The target is Bacteriocin-protection, YdeI or OmpD-Associated, possibly a single domain of it: MALRRDINPMPDWIRSELVSRGVLAAYEARPDYQRNDYLGWIERAKRAETRCKRLDQMLEELERGGVYMRMAWKG

The starting antibody Fv, numbered sequentially along its heavy (H:) and light (L:) chains: VH: QITLKESGPTLVKPTQTLTLTCSFSGFSLDGYGIKLGWIRQPPGKALEWLALIERKDRKRHTTSLKTRLTISKDTSKNQVVLTMTNMDPVDTATYYCARMVAPVLQDADNSDIWGQGTTVTVSS VL: ELVLTQPPSVSAAPGQKVTISCSGSSSLIELLPVSWYQQLPGTAPKLLIYDNNKRPSGIPDRFSGSKSGTSATLGITGLQTGDEADYYCGTGATSDNPGVFGGGTELTVL

Here is the predicted structure of the unmutated complex.
């Protein structure tokens, strides 16, 4: 890890959506880099609509499995 | 600017199928973070969720009523339709359409909105 | 268990403060945002508090919300006779259900 903290704490609003969609366990089973990068990617969006779109992509990938950022991934 | 209006019969006989329509304007159900659903309230009793629908035709139904409920959307008409089969006098209630907004989209001026409701009596 | 528990009634005099509790499982209260709705007699419910403690435009700051652990609380200060209503807590959709409401609390202003 870099000398500064690179791991983002999960925002309450994202955790709520993971719970509501039933994919919190699937998220927690992902490698640390995927979890942290998902959160950073979602939060970097400047518009709330884009954050919501990115969240929805993460949720869909977690539901489907075997996909990370639209690319095949073997878990 | 956002509107929701419930329509349908006010009187239904037992065993009949109830069909309720929510006509809306000012938003799209294909938008991210938007859900539209149905809630009912029997006279003098608590609010009860029935069903909701969101983008990509994702749906949820209250488990105890799932076999009796169908929710569907017609994006060309800006309508969401609820059907409930085998109506019984205990289903007498006010039925509300409601639009729910994901927390990331909510702010002081953009939050959950309810229609005025429509009262349905189930009686012989 | 998809149950939110509220007291069936509360009462207080005009000008006073009242709180209404909402308790449930951690899968409801702790992990999902809590909303509060006011239902005046003969009217549709109106959103009063969203995301645990935030107010929509037009809701005065004498209405407040908080959440700790598996309990959420609606606070109302400076009670007015126009506050007589039923109050419901609720959480959003779960994986299996569209949402959950509490049983409601009838507020009487004496």
């Amino acid at each position: 890890m870099a000398l500064r903290r690179d791991i983002n704490p999960m925002p309450d609003w994202i955790r709520s959506e993971l719970v509501s969609r039933g994919v919190l366990a699937a998220y927690e089973a992902r490698p640390d880099y995927q979890r942290n990068d998902y959160l950073g990617w979602i939060e970097r969006a400047k518009r709330a609509e884009t954050r919501c779109k990115r969240l929805d992509q993460m949720l869909e990938e977690l539901e489907r499995g075997g996909v990370y950022m639209r690319m095949a991934w073997k878990g | 600017q956002i509107t929701l209006k419930e329509s349908g019969p006010t009187l239904v006989k037992p065993t009949q199928t109830l069909t309720l329509t929510c006509s809306f304007s000012g938003f799209s159900l294909d938008g991210y973070g938007i859900k539209l659903g149905w809630i009912r309230q029997p006279p003098g009793k608590a609010l009860e969720w029935l069903a909701l629908i969101e983008r990509k035709d994702r749906k949820r139904h209250t488990t105890s009523l799932k076999t009796r409920l169908t929710i569907s959307k017609d994006t060309s008409k800006n309508q969401v339709v609820l059907t409930m089969t085998n109506m019984d006098p205990v289903d007498t209630a006010t039925y509300y359409c409601a639009r729910m907004v994901a927390p990331v989209l909510q702010d002081a001026d953009n939050s959950d909105i309810w229609g005025q409701g429509t009262t349905v009596t189930v009686s012989s | 268990e998809l149950v939110l528990t509220q007291p069936p009634s509360v009462s207080a005099a005009p000008g006073q403060k009242v709180t209404i509790s909402c308790s449930g499982s951690s899968s409801l209260i702790e992990l999902l945002p809590v909303s509060w709705y006011q239902q005046l007699p003969g009217t549709a419910p109106k959103l009063l508090i969203y995301d645990n403690n935030k107010r929509p435009s037009g809701i005065p700051d004498r209405f407040s919300g908080s959440k700790s652990g598996t309990s959420a609380t609606l606070g109302i200060t400076g009670l007015q006779t126009g506050d007589e209503a039923d109050y419901y807590c609720g959480t959003g959709a779960t994986s299996d259900n569209p949402g959950v409401f509490g049983g409601g609390t009838e507020l009487t202003v004496l």

All structures here are computer models, and the effects on binding are predicted from their interfaces rather than measured.

Step 1 is H:p.Tyr32Asn + H:p.Arg60Ser. In the starting design, which is the first baseline, H:Tyr32 lies against target Cys52, Lys53 and Asp56, while H:Arg60 grazes target Ser20 and Arg21. Affinity is expected to stay about the same, so neither swap is kept. H:Asn32 holds the same neighbours and hydrogen-bonds to target Asp56, which may offset losing the ring. H:Ser60 makes no lasting contact, and L:Leu31 loses its backbone hydrogen bond to target Ser16.

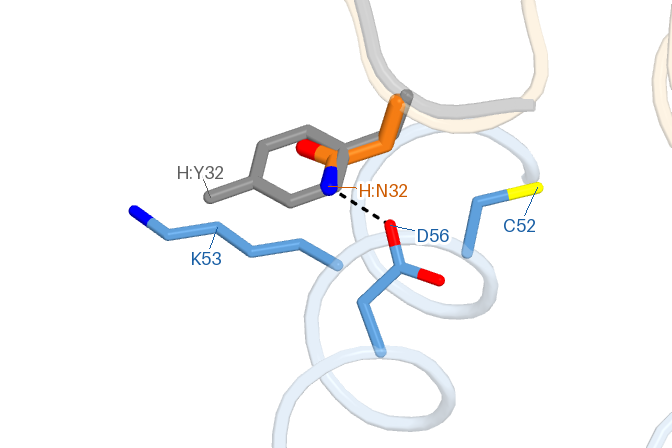
H:p.Tyr32Asn beside target Cys52, Lys53 and Asp56, with the old side chain gray, the new one orange and the target residues blue. Here and below, any dashes link polar atoms that lie close in one sampled model; some don't hold up in repeat predictions, and the text doesn't count them.

Step 2, H:p.Arg60Asp + H:p.Val104Met, changes the same peripheral arginine and a CDR-H3 valine resting on target Trp13. It is expected to reduce affinity sharply and is dropped. The variant cannot be placed reliably on the target, so no contacts explain the loss.

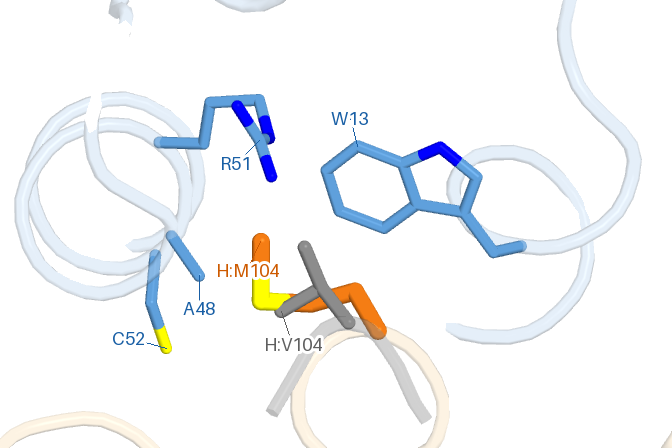
H:p.Val104Met with target Trp13, Ala48, Arg51 and Cys52.

In step 3, H:p.Tyr32Gln + H:p.Ala102Asn replaces the CDR-H1 tyrosine and an alanine that brushes target Glu17 and Cys52. The pair is expected to reduce affinity, and the baseline stands. H:Asn102 hydrogen-bonds to target Glu17, but H:Gln32 only skims the tyrosine's patch, and the bond from L:Leu31 to target Ser16 goes. The looser packing may outweigh the polar gain.

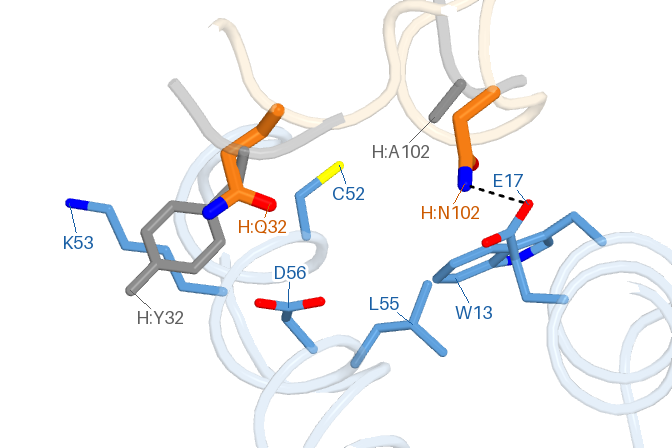
H:p.Tyr32Gln + H:p.Ala102Asn near target Glu17, Cys52, Lys53 and Asp56.

Step 4 is H:p.Arg58Glu + L:p.Leu32Gln. H:Arg58 forms a salt bridge with target Glu63 and lies against target Arg21 despite their like charges, while L:Leu32 covers target Val19. These swaps are expected to reduce affinity greatly and are discarded. No dependable pose emerges, though a glutamate facing target Glu63 and a polar amide over target Val19 are both plausible liabilities.

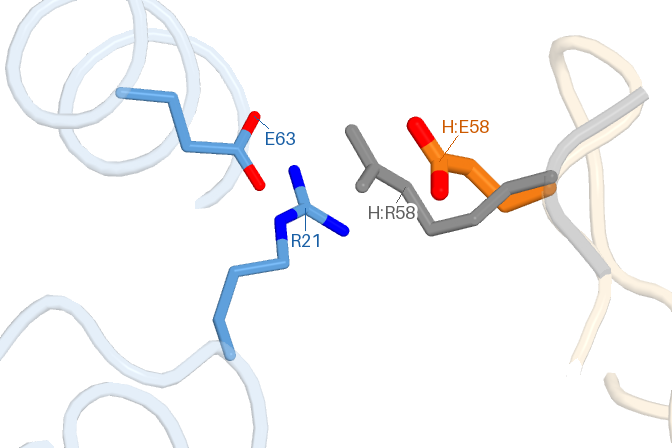
H:p.Arg58Glu, overlaid on the baseline pose, with target Arg21 and Glu63.

Step 5, H:p.Met100Ile + L:p.Ser95Gly, alters a methionine with no stable target contact and a serine whose backbone hydrogen-bonds to that of target Ser20. Predicted affinity hardly moves, and the baseline is retained. H:Ile100 also stays off the target, and L:Gly95 keeps the bond, which needs no side chain. Elsewhere, H:Arg60 comes close to the like-charged target Arg21.

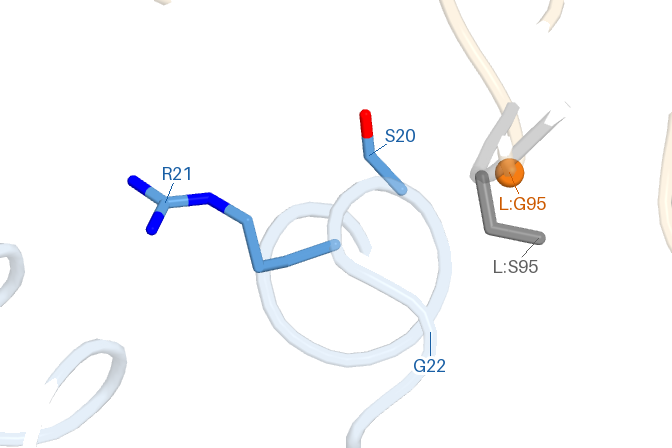
L:p.Ser95Gly beside target Ser20, Arg21 and Gly22.

Step 6 brings H:p.Lys56Arg + H:p.Pro103Lys. The lysine pairs with target Glu60, and the proline just reaches target Glu17. This is expected to leave affinity much as it was and is not adopted. H:Arg56 preserves the salt bridge and adds packing there, and H:Lys103 leans on target Trp13, while L:Pro33 comes away from target Ser16. The gains and losses may simply cancel.

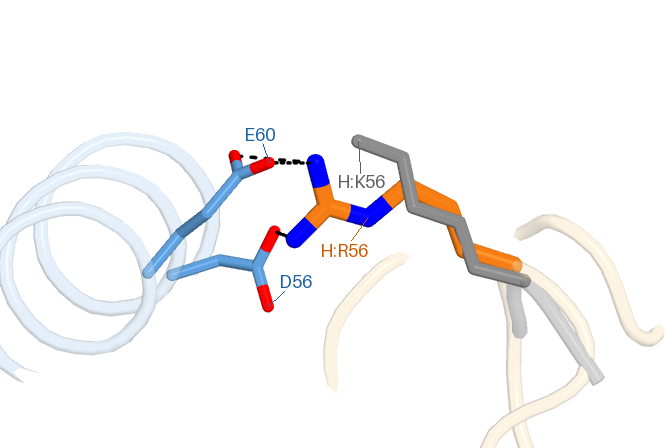
H:p.Lys56Arg with target Asp56 and Glu60.

Step 7 is H:p.Arg55Lys + H:p.Leu105Phe. H:Arg55 forms salt bridges with target Asp56 and Glu60, and H:Leu105 sits on target Ala48, Glu49 and Cys52. The combination is expected to reduce affinity and is set aside. H:Phe105 keeps the leucine's neighbours, but H:Lys55 reaches only target Asp56, and L:Leu31 loses its bond to target Ser16. Arginine's broad guanidinium group probably spans the acids better than lysine's amine, though the bulkier phenylalanine may also cost something.

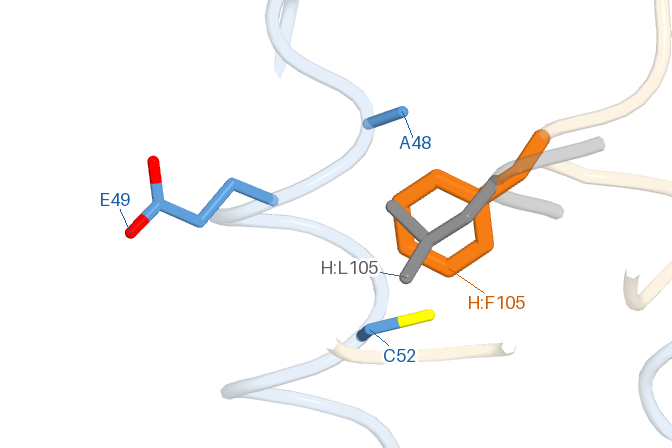
H:p.Leu105Phe against target Ala48, Glu49 and Cys52.

Step 8, H:p.Arg55Gly + H:p.Arg60Phe, replaces that bridging arginine and the one near target Ser20 and Arg21. It too is expected to reduce affinity, leaving the baseline in place. Neither new residue engages the target steadily, and the bond from L:Leu31 to target Ser16 is again absent. Losing the salt bridges to target Asp56 and Glu60 is the likeliest cause.

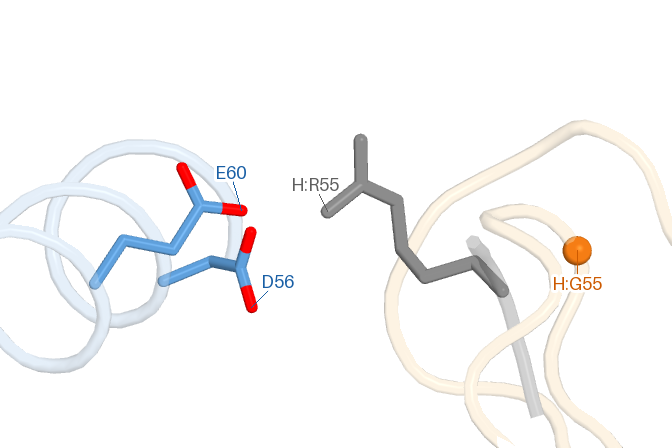
H:p.Arg55Gly with target Asp56 and Glu60.

In step 9, H:p.Tyr32Pro + H:p.Arg58Lys changes the tyrosine over target Cys52, Lys53 and Asp56 and the arginine at target Arg21 and Glu63. The swaps are expected to reduce affinity and are not kept. H:Lys58 reproduces the arginine's contacts, but H:Pro32 misses target Asp56, H:Arg55 lets go of target Glu60, and L:Pro33 leaves target Ser16. Proline may distort CDR-H1 enough to shift the wider interface.

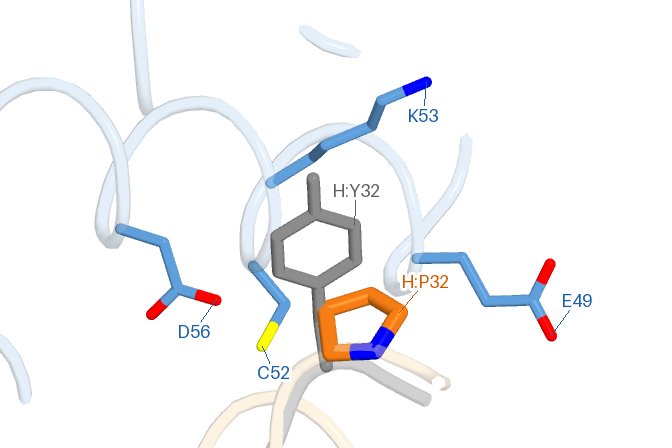
H:p.Tyr32Pro beside target Glu49, Cys52, Lys53 and Asp56.

Step 10, H:p.Arg55Leu + H:p.Arg58Leu, exchanges the CDR-H2 arginines that pair with target Asp56, Glu60 and Glu63. This is expected to reduce affinity severely and is rejected. The modelled placement is uncertain, but leucine cannot form salt bridges, and the result fits a need for positive charge opposite this acidic stretch of helix.

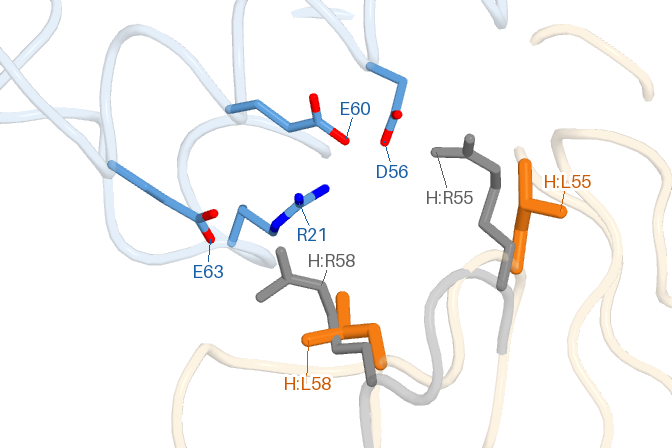
H:p.Arg55Leu + H:p.Arg58Leu with target Arg21, Asp56, Glu60 and Glu63.

Step 11 is H:p.Val104Pro + L:p.Gly92Pro. The valine rests on target Trp13, and the glycine has no regular partner on the target. Together the swaps are expected to enhance affinity, and both enter the baseline. H:Pro104 contacts target Trp13 and Ala48, while L:Pro92 grazes target Ser16. H:Lys35 gains a salt bridge to target Glu17, H:Pro103 settles on target Trp13, and L:Leu31 trades its bond to target Ser16 for packing against target Arg15. Either proline may stiffen its loop in a shape that seats the binder better.

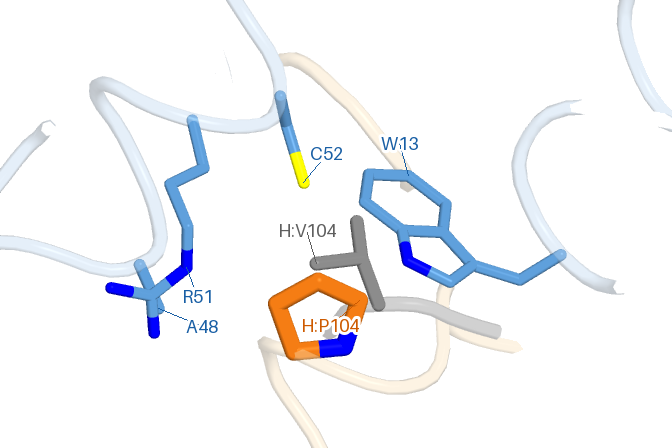
H:p.Val104Pro among target Trp13, Ala48, Arg51 and Cys52.

Step 12 applies L:p.Leu32Tyr + L:p.Ala93Lys. In the new baseline, the leucine lies on target Ser16, and the alanine lightly touches target Ser16 and Ser20. The pair is expected to enhance affinity and is carried forward. L:Tyr32 spreads across target Arg15, Ser16 and Val19. L:Lys93 forms a salt bridge with target Glu17 and meets target Ser20 through packing and a hydrogen bond. Wider coverage of the helix, the new polar contacts or both could account for the gain.

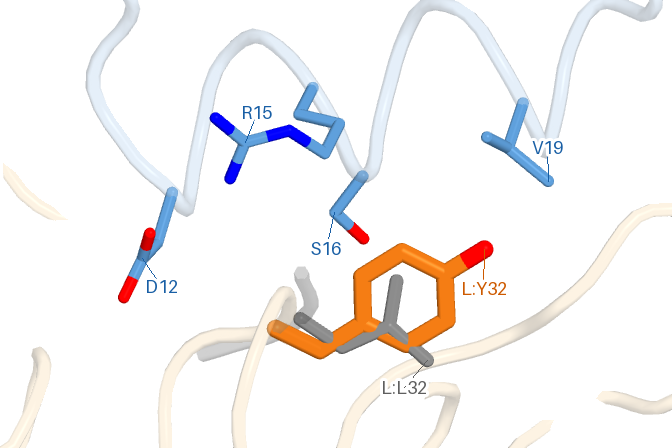
L:p.Leu32Tyr with target Asp12, Arg15, Ser16 and Val19.

Step 13, H:p.Pro104Val + L:p.Tyr32Leu, restores two starting residues. The proline now nestles among target Trp13, Ala48, Arg51 and Cys52, and the tyrosine spans target Arg15, Ser16 and Val19. Reverting is expected to reduce affinity steeply, so the baseline holds. H:Val104 retains only target Trp13 and Ala48, and L:Leu32 only target Val19. The lost packing probably matters, though the two sites' shares cannot be separated.

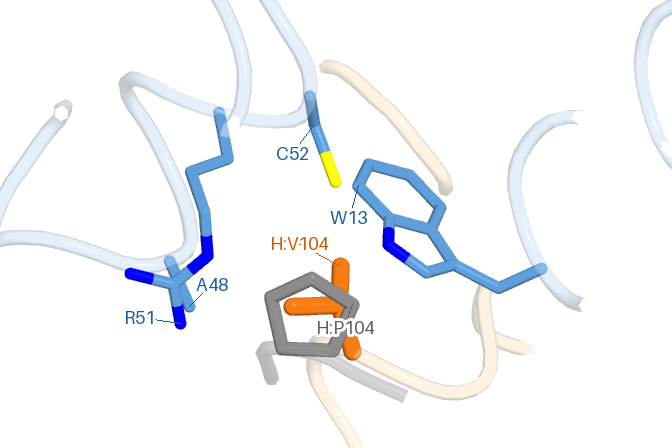
H:p.Pro104Val among target Trp13, Ala48, Arg51 and Cys52.

Step 14 is H:p.Tyr32His + L:p.Leu31Glu. H:Tyr32 still covers target Cys52, Lys53 and Asp56, and L:Leu31 meets target Arg15 through packing and a backbone hydrogen bond. The swaps are expected to reduce affinity greatly and are dropped. H:His32 keeps the patch and hydrogen-bonds to target Asp56, while L:Glu31 stays on target Arg15, with a salt bridge replacing the backbone bond. These reasonable-looking contacts do not explain the loss.

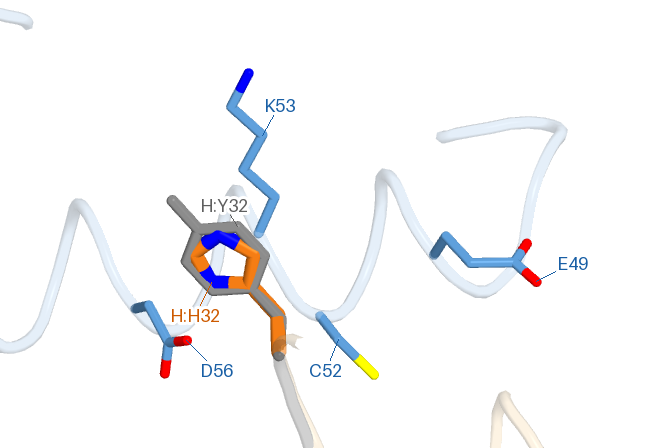
H:p.Tyr32His beside target Glu49, Cys52, Lys53 and Asp56.

In step 15, H:p.Tyr32Asp + L:p.Pro92Ser changes the same tyrosine and the proline at the edge of target Ser16. This is expected to reduce affinity by a wide margin, and neither swap stays. With no trustworthy pose, repulsion from target Asp56 and a looser CDR-L3 are only possible explanations.

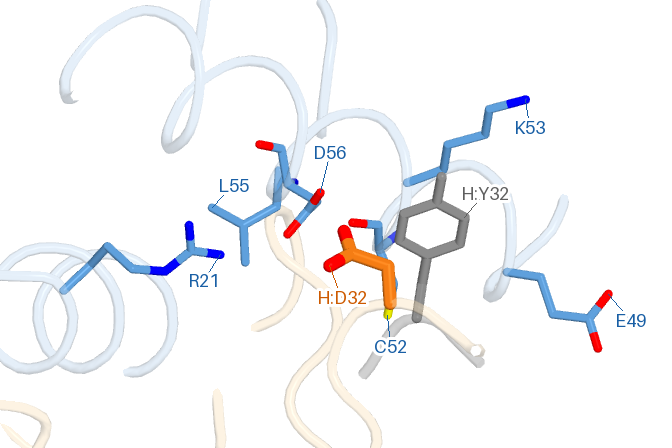
H:p.Tyr32Asp, overlaid on the baseline pose, near target Glu49, Cys52, Lys53 and Asp56.

Step 16 is L:p.Pro33Thr + L:p.Lys93Asn. The proline lies against target Asp12, Trp13 and Ser16, and the lysine engages target Glu17 and Ser20. The change is expected to enhance affinity and becomes the baseline. L:Thr33 keeps the packing and adds a backbone hydrogen bond to target Ser16, plausibly because it has the amide hydrogen that proline lacks. L:Asn93 makes a backbone hydrogen bond to target Ser20, and the lysine's salt bridge appears dispensable. L:Leu31 gains target Val19 but loses its bond to target Arg15, and L:Tyr32 slips off target Ser16. H:Glu54 no longer sits close to target Glu17, which may ease repulsion.

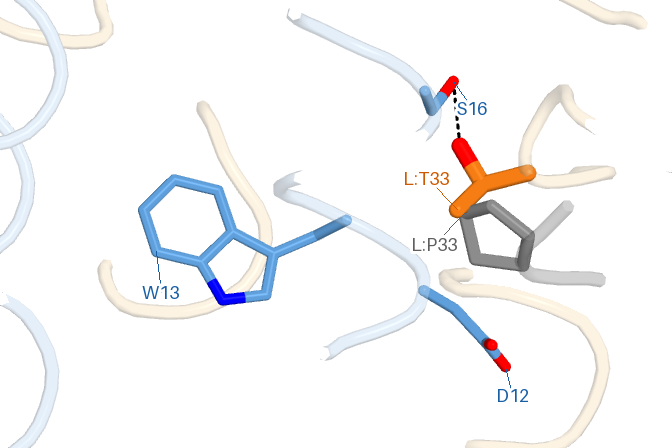
L:p.Pro33Thr with target Asp12, Trp13 and Ser16.

Step 17, L:p.Tyr32Phe + L:p.Thr94Arg, alters the tyrosine now on target Val19 and Ser20 and a threonine that skims target Ser20. Affinity is expected to remain roughly level, and the baseline is unchanged. L:Phe32 covers target Ser16, Val19 and Ser20, while L:Arg94 stays at the fringe. This suggests that the ring of L:Tyr32 matters more than its hydroxyl.

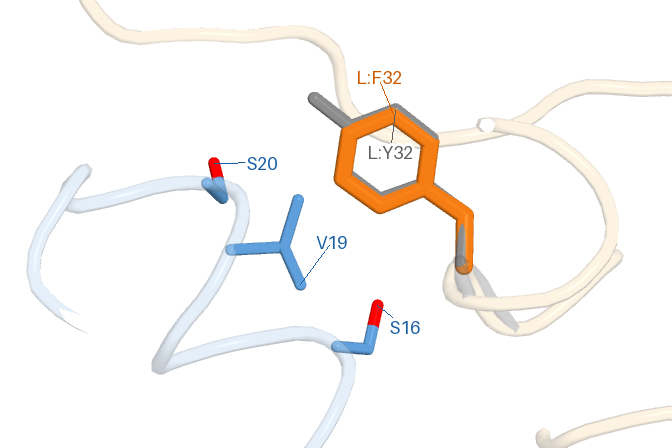
L:p.Tyr32Phe against target Ser16, Val19 and Ser20.

Step 18 is H:p.Pro104Tyr + H:p.Leu105Phe. Both old residues contact target Ala48 and Cys52, and the proline also meets target Trp13. The swaps are expected to reduce affinity and are discarded. H:Tyr104 reaches target Trp13, Arg51, Cys52 and Leu55 but leaves Ala48, H:Phe105 keeps the leucine's partners, and H:Lys35 loses its salt bridge to target Glu17. The larger rings may push the heavy chain out of position.

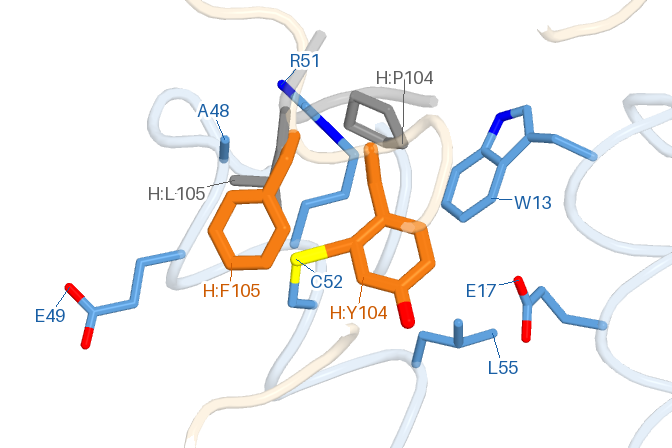
H:p.Pro104Tyr + H:p.Leu105Phe near target Trp13, Glu17, Ala48, Arg51, Cys52 and Leu55.

The best design is the baseline from step 16. Relative to the start it carries H:p.Val104Pro + L:p.Leu32Tyr + L:p.Pro33Thr + L:p.Gly92Pro + L:p.Ala93Asn, which together are expected to enhance affinity greatly, and its interface is modelled with confidence.

Its sequence: VH: QITLKESGPTLVKPTQTLTLTCSFSGFSLDGYGIKLGWIRQPPGKALEWLALIERKDRKRHTTSLKTRLTISKDTSKNQVVLTMTNMDPVDTATYYCARMVAPPLQDADNSDIWGQGTTVTVSS VL: ELVLTQPPSVSAAPGQKVTISCSGSSSLIELYTVSWYQQLPGTAPKLLIYDNNKRPSGIPDRFSGSKSGTSATLGITGLQTGDEADYYCGTPNTSDNPGVFGGGTELTVL

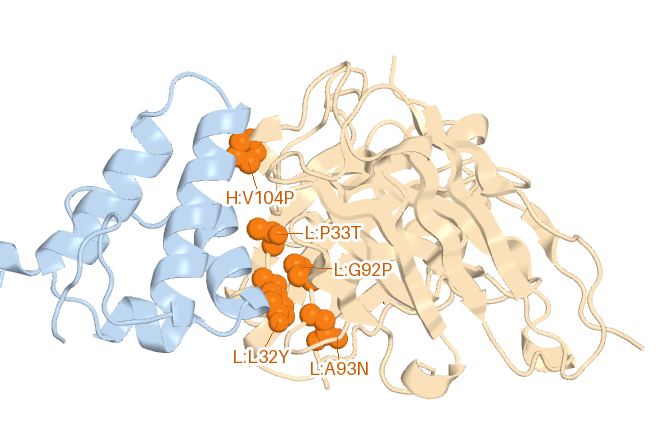
The whole final complex, with the target pale blue, the binder pale orange and the side chains that differ from the start as orange spheres.

Against this target, the predictions favor positive side chains facing the helical acids: H:Arg55 at target Asp56 and Glu60, H:Arg58 at target Glu63, and H:Lys35 at target Glu17. They favor compact, nonpolar CDR-H3 residues, with H:Pro103, H:Pro104 and H:Leu105 covering the patch formed by target Trp13, Ala48 and Cys52. H:Tyr32 suits the adjoining target Cys52, Lys53 and Asp56, where only the variant carrying asparagine matches its predicted affinity.

On the light chain, they favor an aromatic ring such as L:Tyr32 over target Val19, flanked by L:Leu31 on target Arg15, with backbone hydrogen bonds from L:Thr33 to target Ser16 and from L:Asn93 to target Ser20. L:Pro92 may help by holding its loop in shape. Because the swaps come in pairs, each single-position preference is an inference. With that caveat, the predictions argue against removing or reversing the charge of H:Arg55 and H:Arg58, putting acids in place of H:Tyr32, H:Arg60 or L:Leu31, and crowding the tip of CDR-H3 with aromatic rings.